A minibinder against an Amycolatopsis anti-sigma factor antagonist

Target, the anti-sigma factor antagonist from Amycolatopsis (possibly a single domain of it): MKLGTLDPRRLRRPPPPAAAVAIPAARGRAGPPTLTITTEWHGRTLVLVLDGDVDLHTAPAVRAALDSALARRPRRLVVDLAAVRFLNCAGLTVLLDGHRSAHTDLRLVATTRATWRPLQITRAHEHLVIHASRAAAVAAPAR

Starting binder: MISLELLEGLSPGAIIIFFAYMAFFLMSKKEIKKQAKKYKKLLKGDSKEAKRFIKQAEEKGEDPEFVIEDLEYALRAIRDNLEYIEEQEAA

Predicted starting complex, target first:
């Protein structure tokens, strides 16, 4: 058996349960939520998983989630944009504001043209640390 | 600081995304609507202007599928900005 000695440090900070917040479609529109934000702990790394569209309607919810996450002072905050299908200026501003105001190591996961194209054109990719997968972002060494 | 000379070095797709991204900050409501009409015509793809635009993008090394995606992105961003502006005016 390779399940030898338990690490007491893993028992000192049990992971909180995953949490999700769904931002409904605009009033008068039928359909699924336009954005879902899921929060997960991976050790001392907090992961925000965004699924859907980050636009002027949903960006305030992303800002609130980012602010709440940063207030918990994780060792690292990973914002996973892999399931984001649209990222506008308001959303990008939220990410840049979070990066500038944080003492926390902020990492992004951006894998699709919908997210890396705005990052590239605005040159935000020069200021943000971007990974090709959640696993890479969690596992990466400290800067 | 971004200048018109810097914009001249950008590919057609990059220019499309730049204007869509900056439309909220740099352009009036009328200018935004005018640009949206232009992009809608380009996206339809059945005019001489649209064919010339795609050809120019190819000459600068851009994949036509990605330029179409950039146009679709720009139209979505412009529509969201216009809706936001109109909601503020109605409030």
């Amino acid at each position: 058996m390779k399940l030898g000695t338990l690490d007491p440090r893993r028992l000192r900070r049990p992971p909180p349960p995953a949490a999700a917040v769904a931002i409904p479609a605009a009033r008068g529109r039928a359909g699924p939520p336009t954005l879902t934000i899921t929060t997960e702990w991976h050790g001392r790394t907090l992961v925000l998983v965004l699924d859907g569209d980050v636009d002027l309607h949903t960006a305030p919810a992303v800002r609130a989630a980012l602010d709440s996450a940063l207030a918990r002072r994780p060792r690292r905050l990973v914002v996973d944009l892999a399931a984001v299908r649209f990222l506008n200026c308001a959303g990008l501003t939220v990410l840049l504001d979070g990066h500038r105001s944080a003492h926390t190591d902020l990492r992004l996961v951006a894998t699709t043209r919908a997210t890396w194209r705005p990052l590239q054109i605005t040159r935000a990719h020069e200021h943000l640390v971007i990974h090709a997968s959640r696993a890479a972002a969690v596992a990466a060494p400290a800067r | 600081m971004i200048s018109l000379e810097l914009l001249e070095g950008l590919s057609p797709g990059a220019i499309i995304i730049f204007f869509a991204y900056m439309a909220f900050f740099l352009m009036s409501k009328k200018e935004i609507k005018k640009q949206a009409k232009k992009y809608k015509k380009l996206l339809k793809g059945d005019s001489k202007e649209a064919k010339r635009f795609i050809k120019q993008a190819e000459e600068k090394g851009e994949d036509p599928e990605f330029v179409i995606e950039d146009l679709e992105y720009a139209l979505r961003a412009i529509r969201d900005n216009l809706e936001y502006i109109e909601e503020q005016e109605a409030a």

Every structure here was computed and every statement about binding was inferred from those models, with nothing measured.

1. The first candidate, p.Tyr21Val/p.Asp70Gln, changed one residue in the binder's second helix and one in its fifth. The starting design could not be placed reliably on the target, so neither had assignable contacts. Predicted affinity fell. The candidate had no dependable placement either, so the loss could not be traced to the missing ring or the missing charge. The starting design remained the current lead.

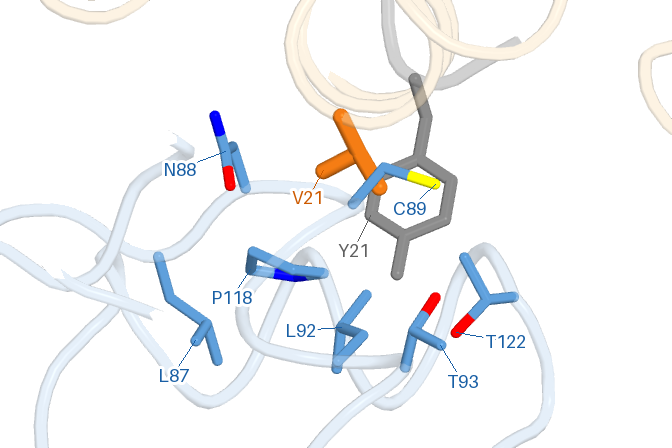
Binder p.Tyr21Val, with the old side chain in gray, the new one in orange and target residues, including Leu87, Cys89 and Pro118, in blue. Dashes in these pictures mark polar contacts in a single prediction; the text counts only contacts that most of the models share.

2. p.Glu87Gln replaced an acid near the end of the fifth helix, with no known partners, by its neutral amide. Predicted affinity was essentially unchanged. The binding mode stayed unresolved, and the mutation was not kept.

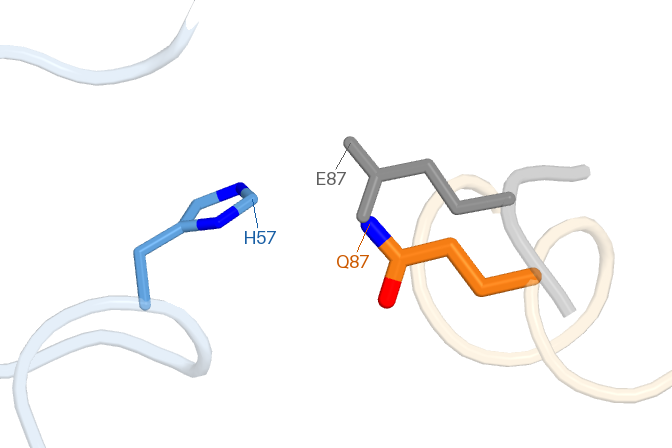
Binder p.Glu87Gln beside target His57.

3. p.Arg76Lys kept a positive charge on the fifth helix but exchanged the guanidinium, whose contacts were unknown, for an amine. The prediction was for lower affinity. Neither model was trustworthy enough to show why, though charge alone appeared not to substitute for arginine.

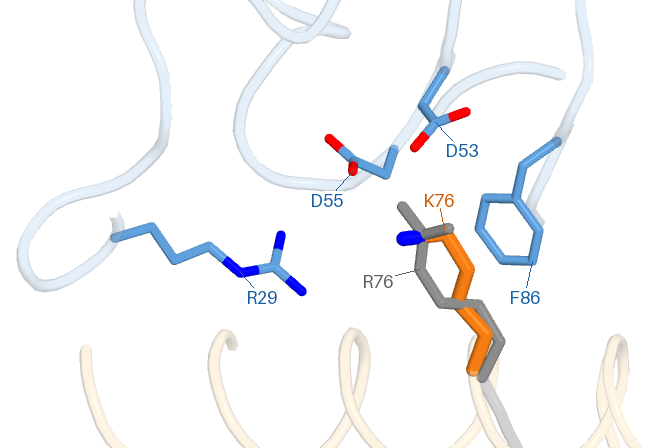
Binder p.Arg76Lys with target Arg29, Asp53, Asp55 and Phe86.

4. p.Arg76Ile put a branched hydrocarbon in place of the same arginine. Predicted affinity fell, and the complex was still poorly defined. With both lysine and isoleucine rejected, arginine's reach or hydrogen bonding may have mattered.

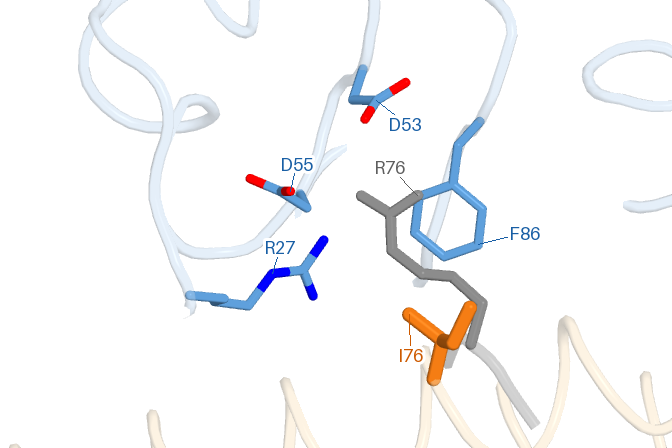
Binder p.Arg76Ile with target Arg27, Asp53, Asp55 and Phe86.

5. p.Tyr21Lys exchanged the second-helix tyrosine, still without assignable contacts, for a flexible cation. This lowered predicted affinity. No reliable complex emerged to explain the result, and the starting design stayed the current lead.

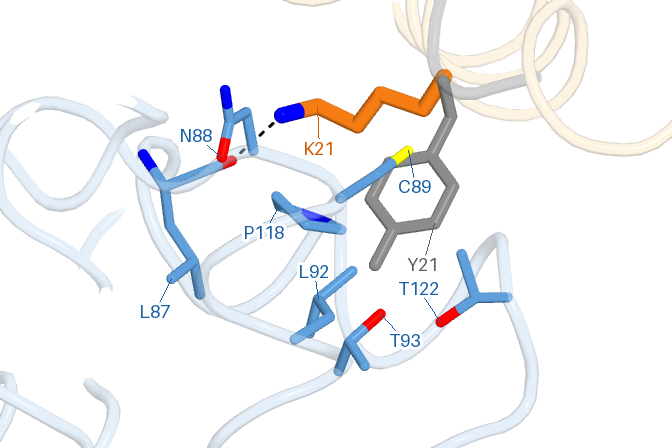
Binder p.Tyr21Lys among target Leu87, Cys89, Leu92 and Pro118.

6. p.Ile16Val trimmed a methyl group from a second-helix residue whose surroundings were likewise uncertain. Predicted affinity rose, and the candidate became the current lead. The binder now had an interpretable position on the target, yet Val16 made no consistent contact with it. Any benefit was presumably indirect, perhaps through the packing of the binder's own helices.

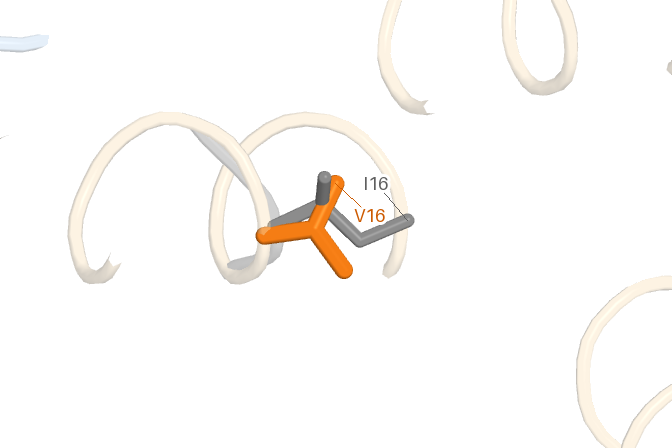
Binder p.Ile16Val, with no target residue near enough to be drawn.

7. p.Leu10Val/p.Asp80Pro combined a loop mutation with one in the fifth helix. Leu10 had no persistent target partner. Asp80 hydrogen-bonded to target Asn88 and the backbone of Leu56, and lay against target Asp55 despite their like charges. Predicted affinity dropped sharply, and the binder could no longer be placed with confidence. Proline would remove those side-chain hydrogen bonds and strain the helix, making it the likelier cause, although the two mutations were not separated.

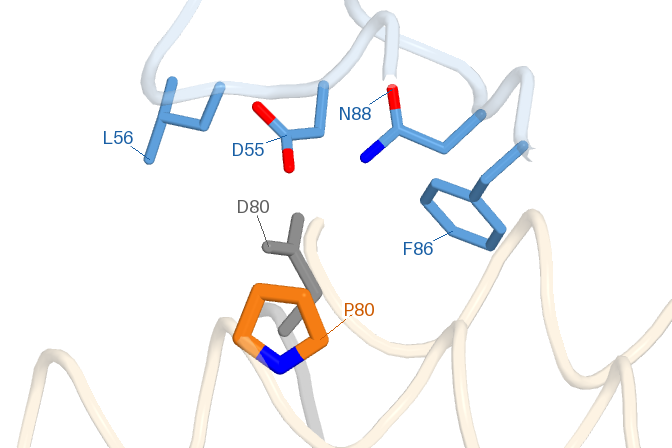
Binder p.Asp80Pro with target Asp55, Leu56, Phe86 and Asn88.

8. p.Phe25Trp/p.Asp70Tyr introduced a larger aromatic side chain into each of the second and fifth helices. Phe25 had rested on target Cys89, and Asp70 had formed salt bridges with target Arg113 and Arg117. A large fall in predicted affinity followed, with no dependable binding mode. Crowding near Cys89, loss of the charge pairing or both could have been responsible.

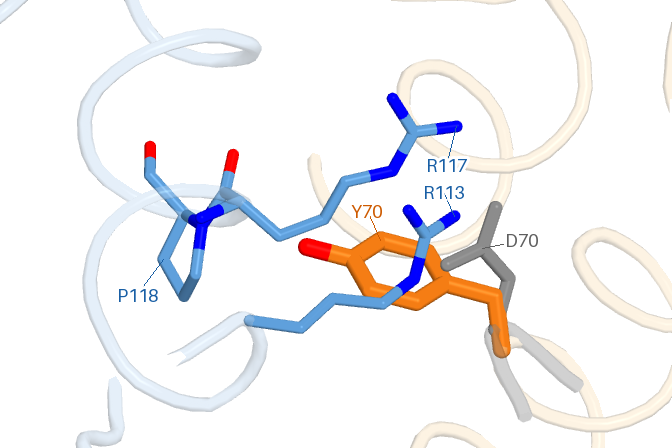
Binder p.Asp70Tyr, overlaid on the earlier design's pose, with target Arg113, Arg117 and Pro118.

9. p.Asp70Ser/p.Arg76Tyr neutralized two charges on the fifth helix. Asp70 had paired with target Arg113 and Arg117, while Arg76 had formed a salt bridge with target Asp53 and lain against Phe86. Predicted affinity fell steeply, and the placement became unreliable. The candidate probably gave up electrostatic complementarity at both sites, but each mutation's share was unknown.

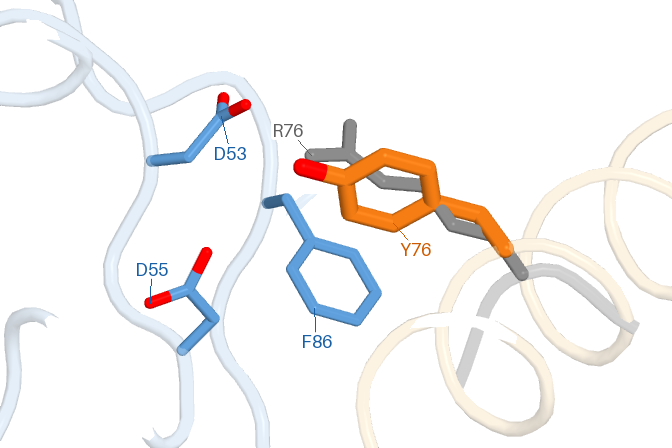
Binder p.Arg76Tyr, overlaid on the earlier design's pose, with target Asp53, Asp55 and Phe86.

10. p.Glu87Gln was tried again, now alongside Val16. In the current lead, Glu87 only grazed target His57. This time predicted affinity rose, and the mutation was carried forward. Gln87 brushed target Leu56 and His57, too lightly to explain the gain. Its lack of effect in candidate 2 suggested that its value depended on the background, possibly on the binder already having a settled position.

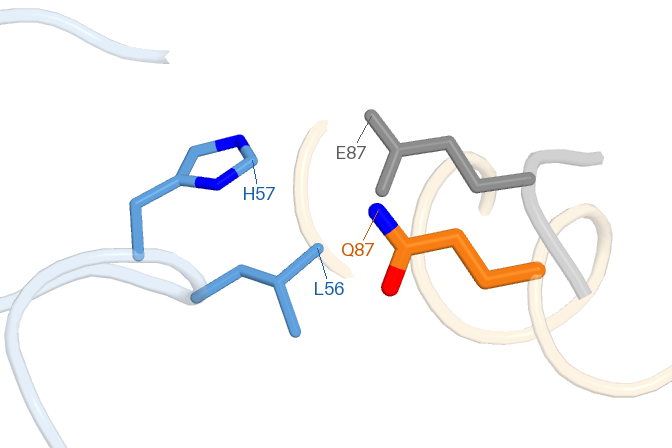
Binder p.Glu87Gln, with the old binder overlaid on the new pose, near target Leu56 and His57.

11. p.Asp70Pro placed proline in the fifth helix, where the aspartate bridged target Arg113 and Arg117. Predicted affinity was far lower, and no credible complex remained. Proline has neither a carboxylate for the arginines nor a backbone NH for the helix, so the damage may have been both electrostatic and structural.

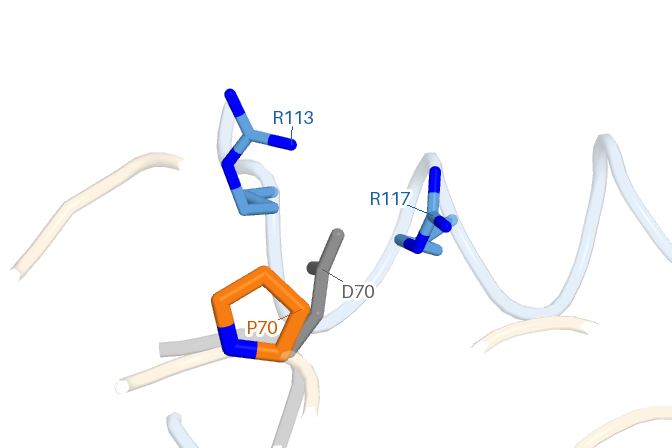
Binder p.Asp70Pro facing target Arg113 and Arg117.

12. p.Glu83Asp shortened a fifth-helix acid by one methylene. Glu83 had leaned on target Leu56 and hydrogen-bonded to His57. Predicted affinity fell. Asp83 kept no lasting contact with the target, and since the charge was unchanged, insufficient reach was the likely explanation.

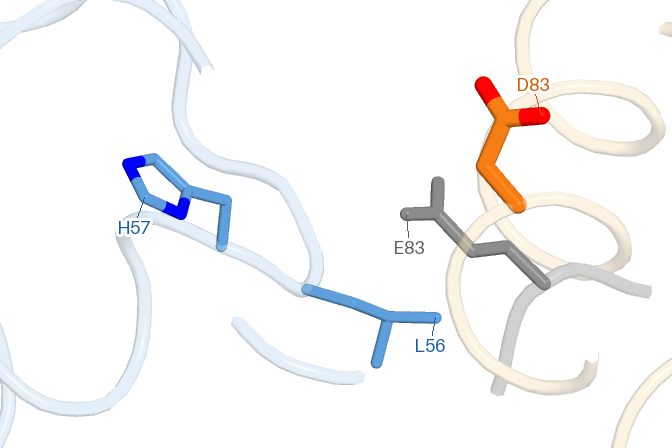
Binder p.Glu83Asp with target Leu56 and His57.

13. p.Ile17Lys put a positive charge on the second helix, where isoleucine had packed against target Ile121. The result was a large drop in predicted affinity and an uncertain placement. Lysine would be a poor partner for that nonpolar side chain, and nearby target Arg117 may also have repelled it.

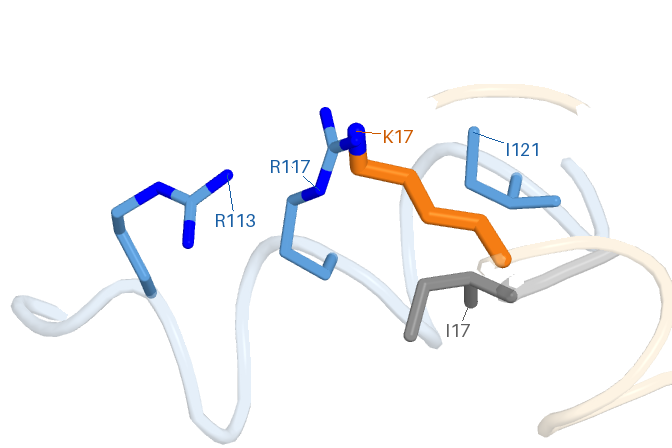
Binder p.Ile17Lys, overlaid on the earlier design's pose, with target Arg113, Arg117 and Ile121.

14. p.Ala77Leu enlarged a small fifth-helix residue that touched target Phe86. Predicted affinity rose, making this the current lead. Leu77 kept the Phe86 contact and also reached target Asn88, while binder Tyr21 lost its packing against Asn88. Leucine probably filled space that alanine had left open, without sacrificing helix propensity.

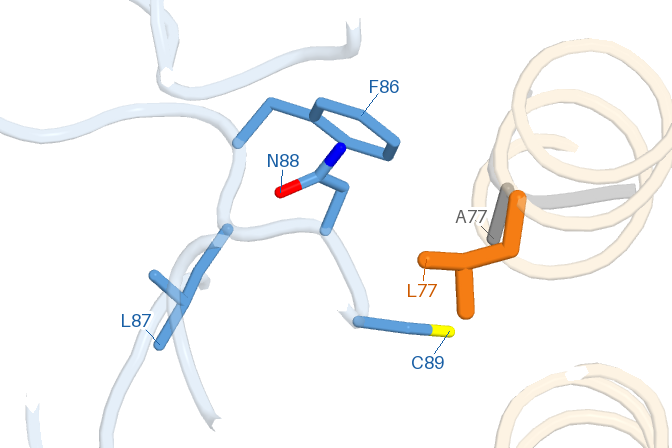
Binder p.Ala77Leu with target Phe86, Leu87, Asn88 and Cys89.

15. p.Tyr21Lys/p.Asp70Glu paired an aromatic-to-basic exchange with a longer acid. Tyr21 had hydrogen-bonded to the backbone of target Leu87 and nestled against Cys89, Pro118 and Thr122. Asp70 had bridged target Arg113 and Arg117, also packing against the latter. Predicted affinity fell a long way, and the binding mode was no longer defined. Lysine at position 21 had already been unfavorable alone and would poorly replace a ring in this largely nonpolar site. Glu70 was never tested separately, so its effect remained open.

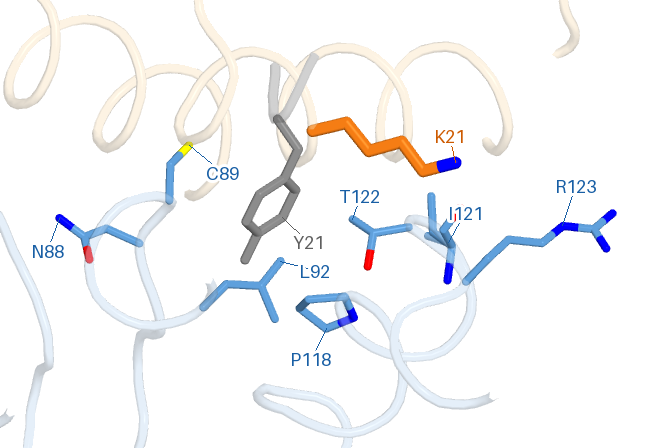
Binder p.Tyr21Lys, overlaid on the earlier design's pose, with target Cys89, Leu92, Pro118 and Thr122.

16. p.Leu6Glu/p.Ile17Leu added an acid to the first helix and exchanged isomers in the second. Binder Leu6 had only skimmed target Arg123, and Ile17 had packed against target Arg117 and Ile121. Predicted affinity rose, and both mutations entered the current lead. Glu6 formed a salt bridge with Arg123, Leu17 kept the same partners as isoleucine, and binder Ala14 lost contact with Ile121. The new polar contact or a better fit of leucine could each have helped, but neither was isolated.

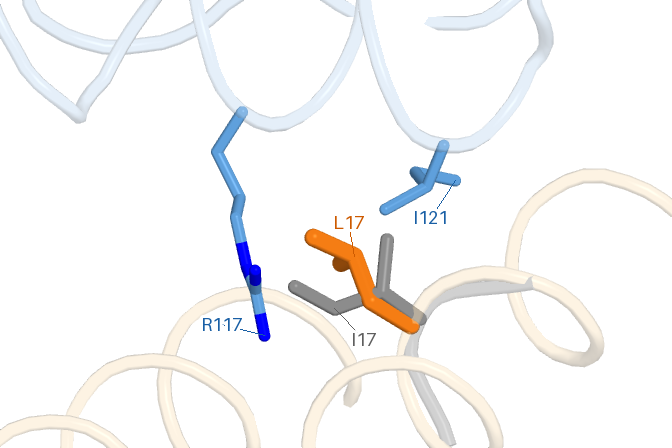
Binder p.Ile17Leu, with the old binder overlaid on the new pose, beside target Arg117 and Ile121.

17. p.Asp70Tyr, on its own, replaced the acid that paired with target Arg113 and Arg117. Predicted affinity fell. Tyr70 lay against both arginines and hydrogen-bonded to Arg117, but binder Leu17 lost its packing on Arg117 and binder Glu62 lost its salt bridge to it. Binder Ile2 gained contacts with target Ile121 and Arg123. The neutral ring apparently could not make up for the carboxylate and may have disturbed Arg117's other partners. The fall was milder than in candidate 8, hinting that Trp25 had added to that loss, though the backgrounds differed.

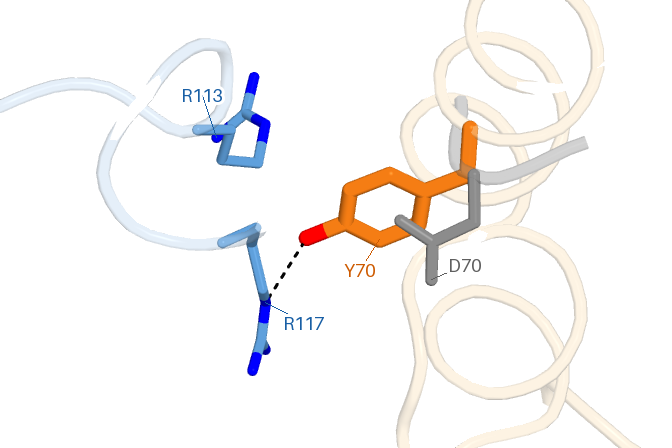
Binder p.Asp70Tyr with target Arg113 and Arg117.

18. p.Glu6Tyr placed an aromatic ring at the first-helix position that formed a salt bridge with target Arg123. Predicted affinity held about level, and the current lead kept Glu6. Tyr6 packed against Arg123 and hydrogen-bonded to the backbone of target Ile121, while binder Ala14 regained its Ile121 contact. These interactions may have offset the lost salt bridge, or the position may contribute little. Either way, a negative charge did not seem essential here.

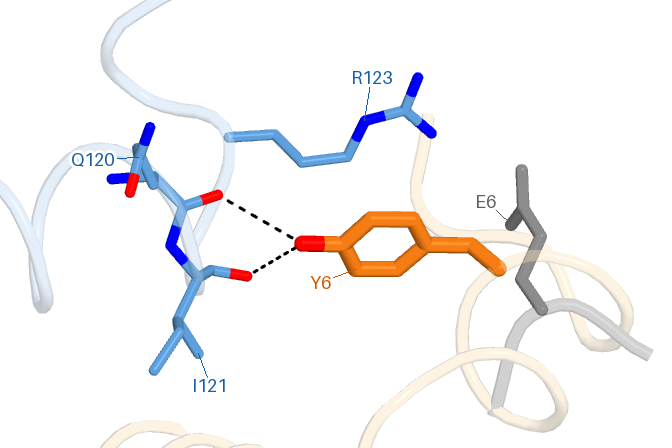
Binder p.Glu6Tyr with target Gln120, Ile121 and Arg123.

19. p.Tyr21His substituted a smaller, more polar ring in the second helix. In the current lead, Tyr21 hydrogen-bonded to the backbone of target Leu87 and was surrounded by Asn88, Cys89, Leu92, Pro118, Ile121 and Thr122. Predicted affinity fell heavily. His21 retained only Pro118 and Thr122, and binder Asp80 lost its packing against target Asp55. Histidine was probably too short to fill the site or reach the Leu87 backbone, so aromaticity alone was not enough.

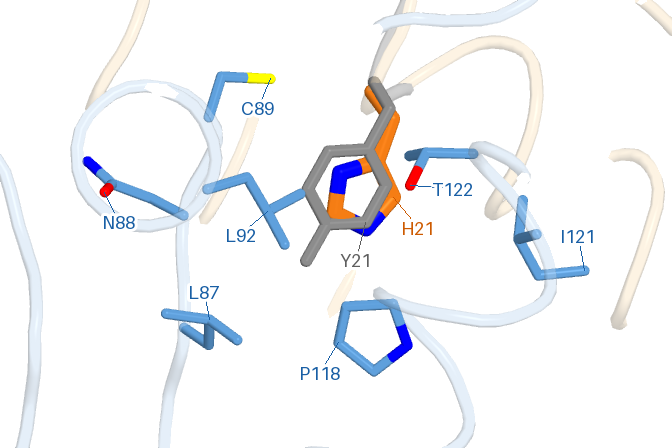
Binder p.Tyr21His among target Leu87, Cys89, Leu92, Pro118, Ile121 and Thr122.

The best design overall was candidate 16, carrying p.Leu6Glu/p.Ile16Val/p.Ile17Leu/p.Ala77Leu/p.Glu87Gln. Its predicted affinity was far above that of the starting design, and its interface was modelled with confidence.

Final binder: MISLEELEGLSPGAIVLFFAYMAFFLMSKKEIKKQAKKYKKLLKGDSKEAKRFIKQAEEKGEDPEFVIEDLEYALRLIRDNLEYIEQQEAA

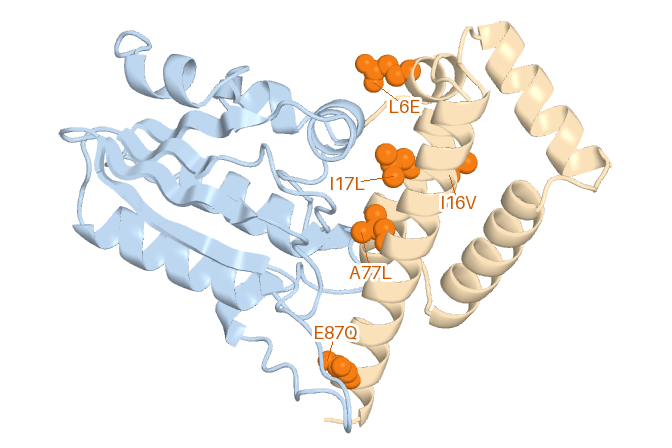
The final complex, with the target in pale blue, the binder in pale orange and the side chains that differ from the start as orange spheres.

The predictions favored a binder that met this target with nonpolar side chains from its second and fifth helices, flanked by matched charges. Tyr21 was central, filling the site around target Cys89, Leu92 and Pro118 and hydrogen-bonding to the Leu87 backbone. Position 17 suited an aliphatic residue against target Ile121, and position 77 did better with leucine than alanine against target Phe86. Binder Tyr73 also contacted Phe86 and Pro118, while Phe24 and Phe25 engaged the target's N-terminal segment, although none of these three was tested alone.

Among the polar positions, the models favored Asp70 facing target Arg113 and Arg117, supported by binder Glu69 and Glu62. They also favored Arg76 opposite target Asp53 and Asp55, and glutamate's full length at position 83 to reach target His57. Asp80 supplied hydrogen bonds to target Leu56 and Asn88. Position 6 accepted glutamate or tyrosine beside target Arg123, while Val16 and Gln87 helped for reasons the contacts did not reveal.

The predictions argued against lysine at positions 17 and 21, a smaller residue in place of Tyr21, removal of the charge at position 70, replacement of Arg76 even by lysine, shortening of Glu83, and proline within the fifth helix.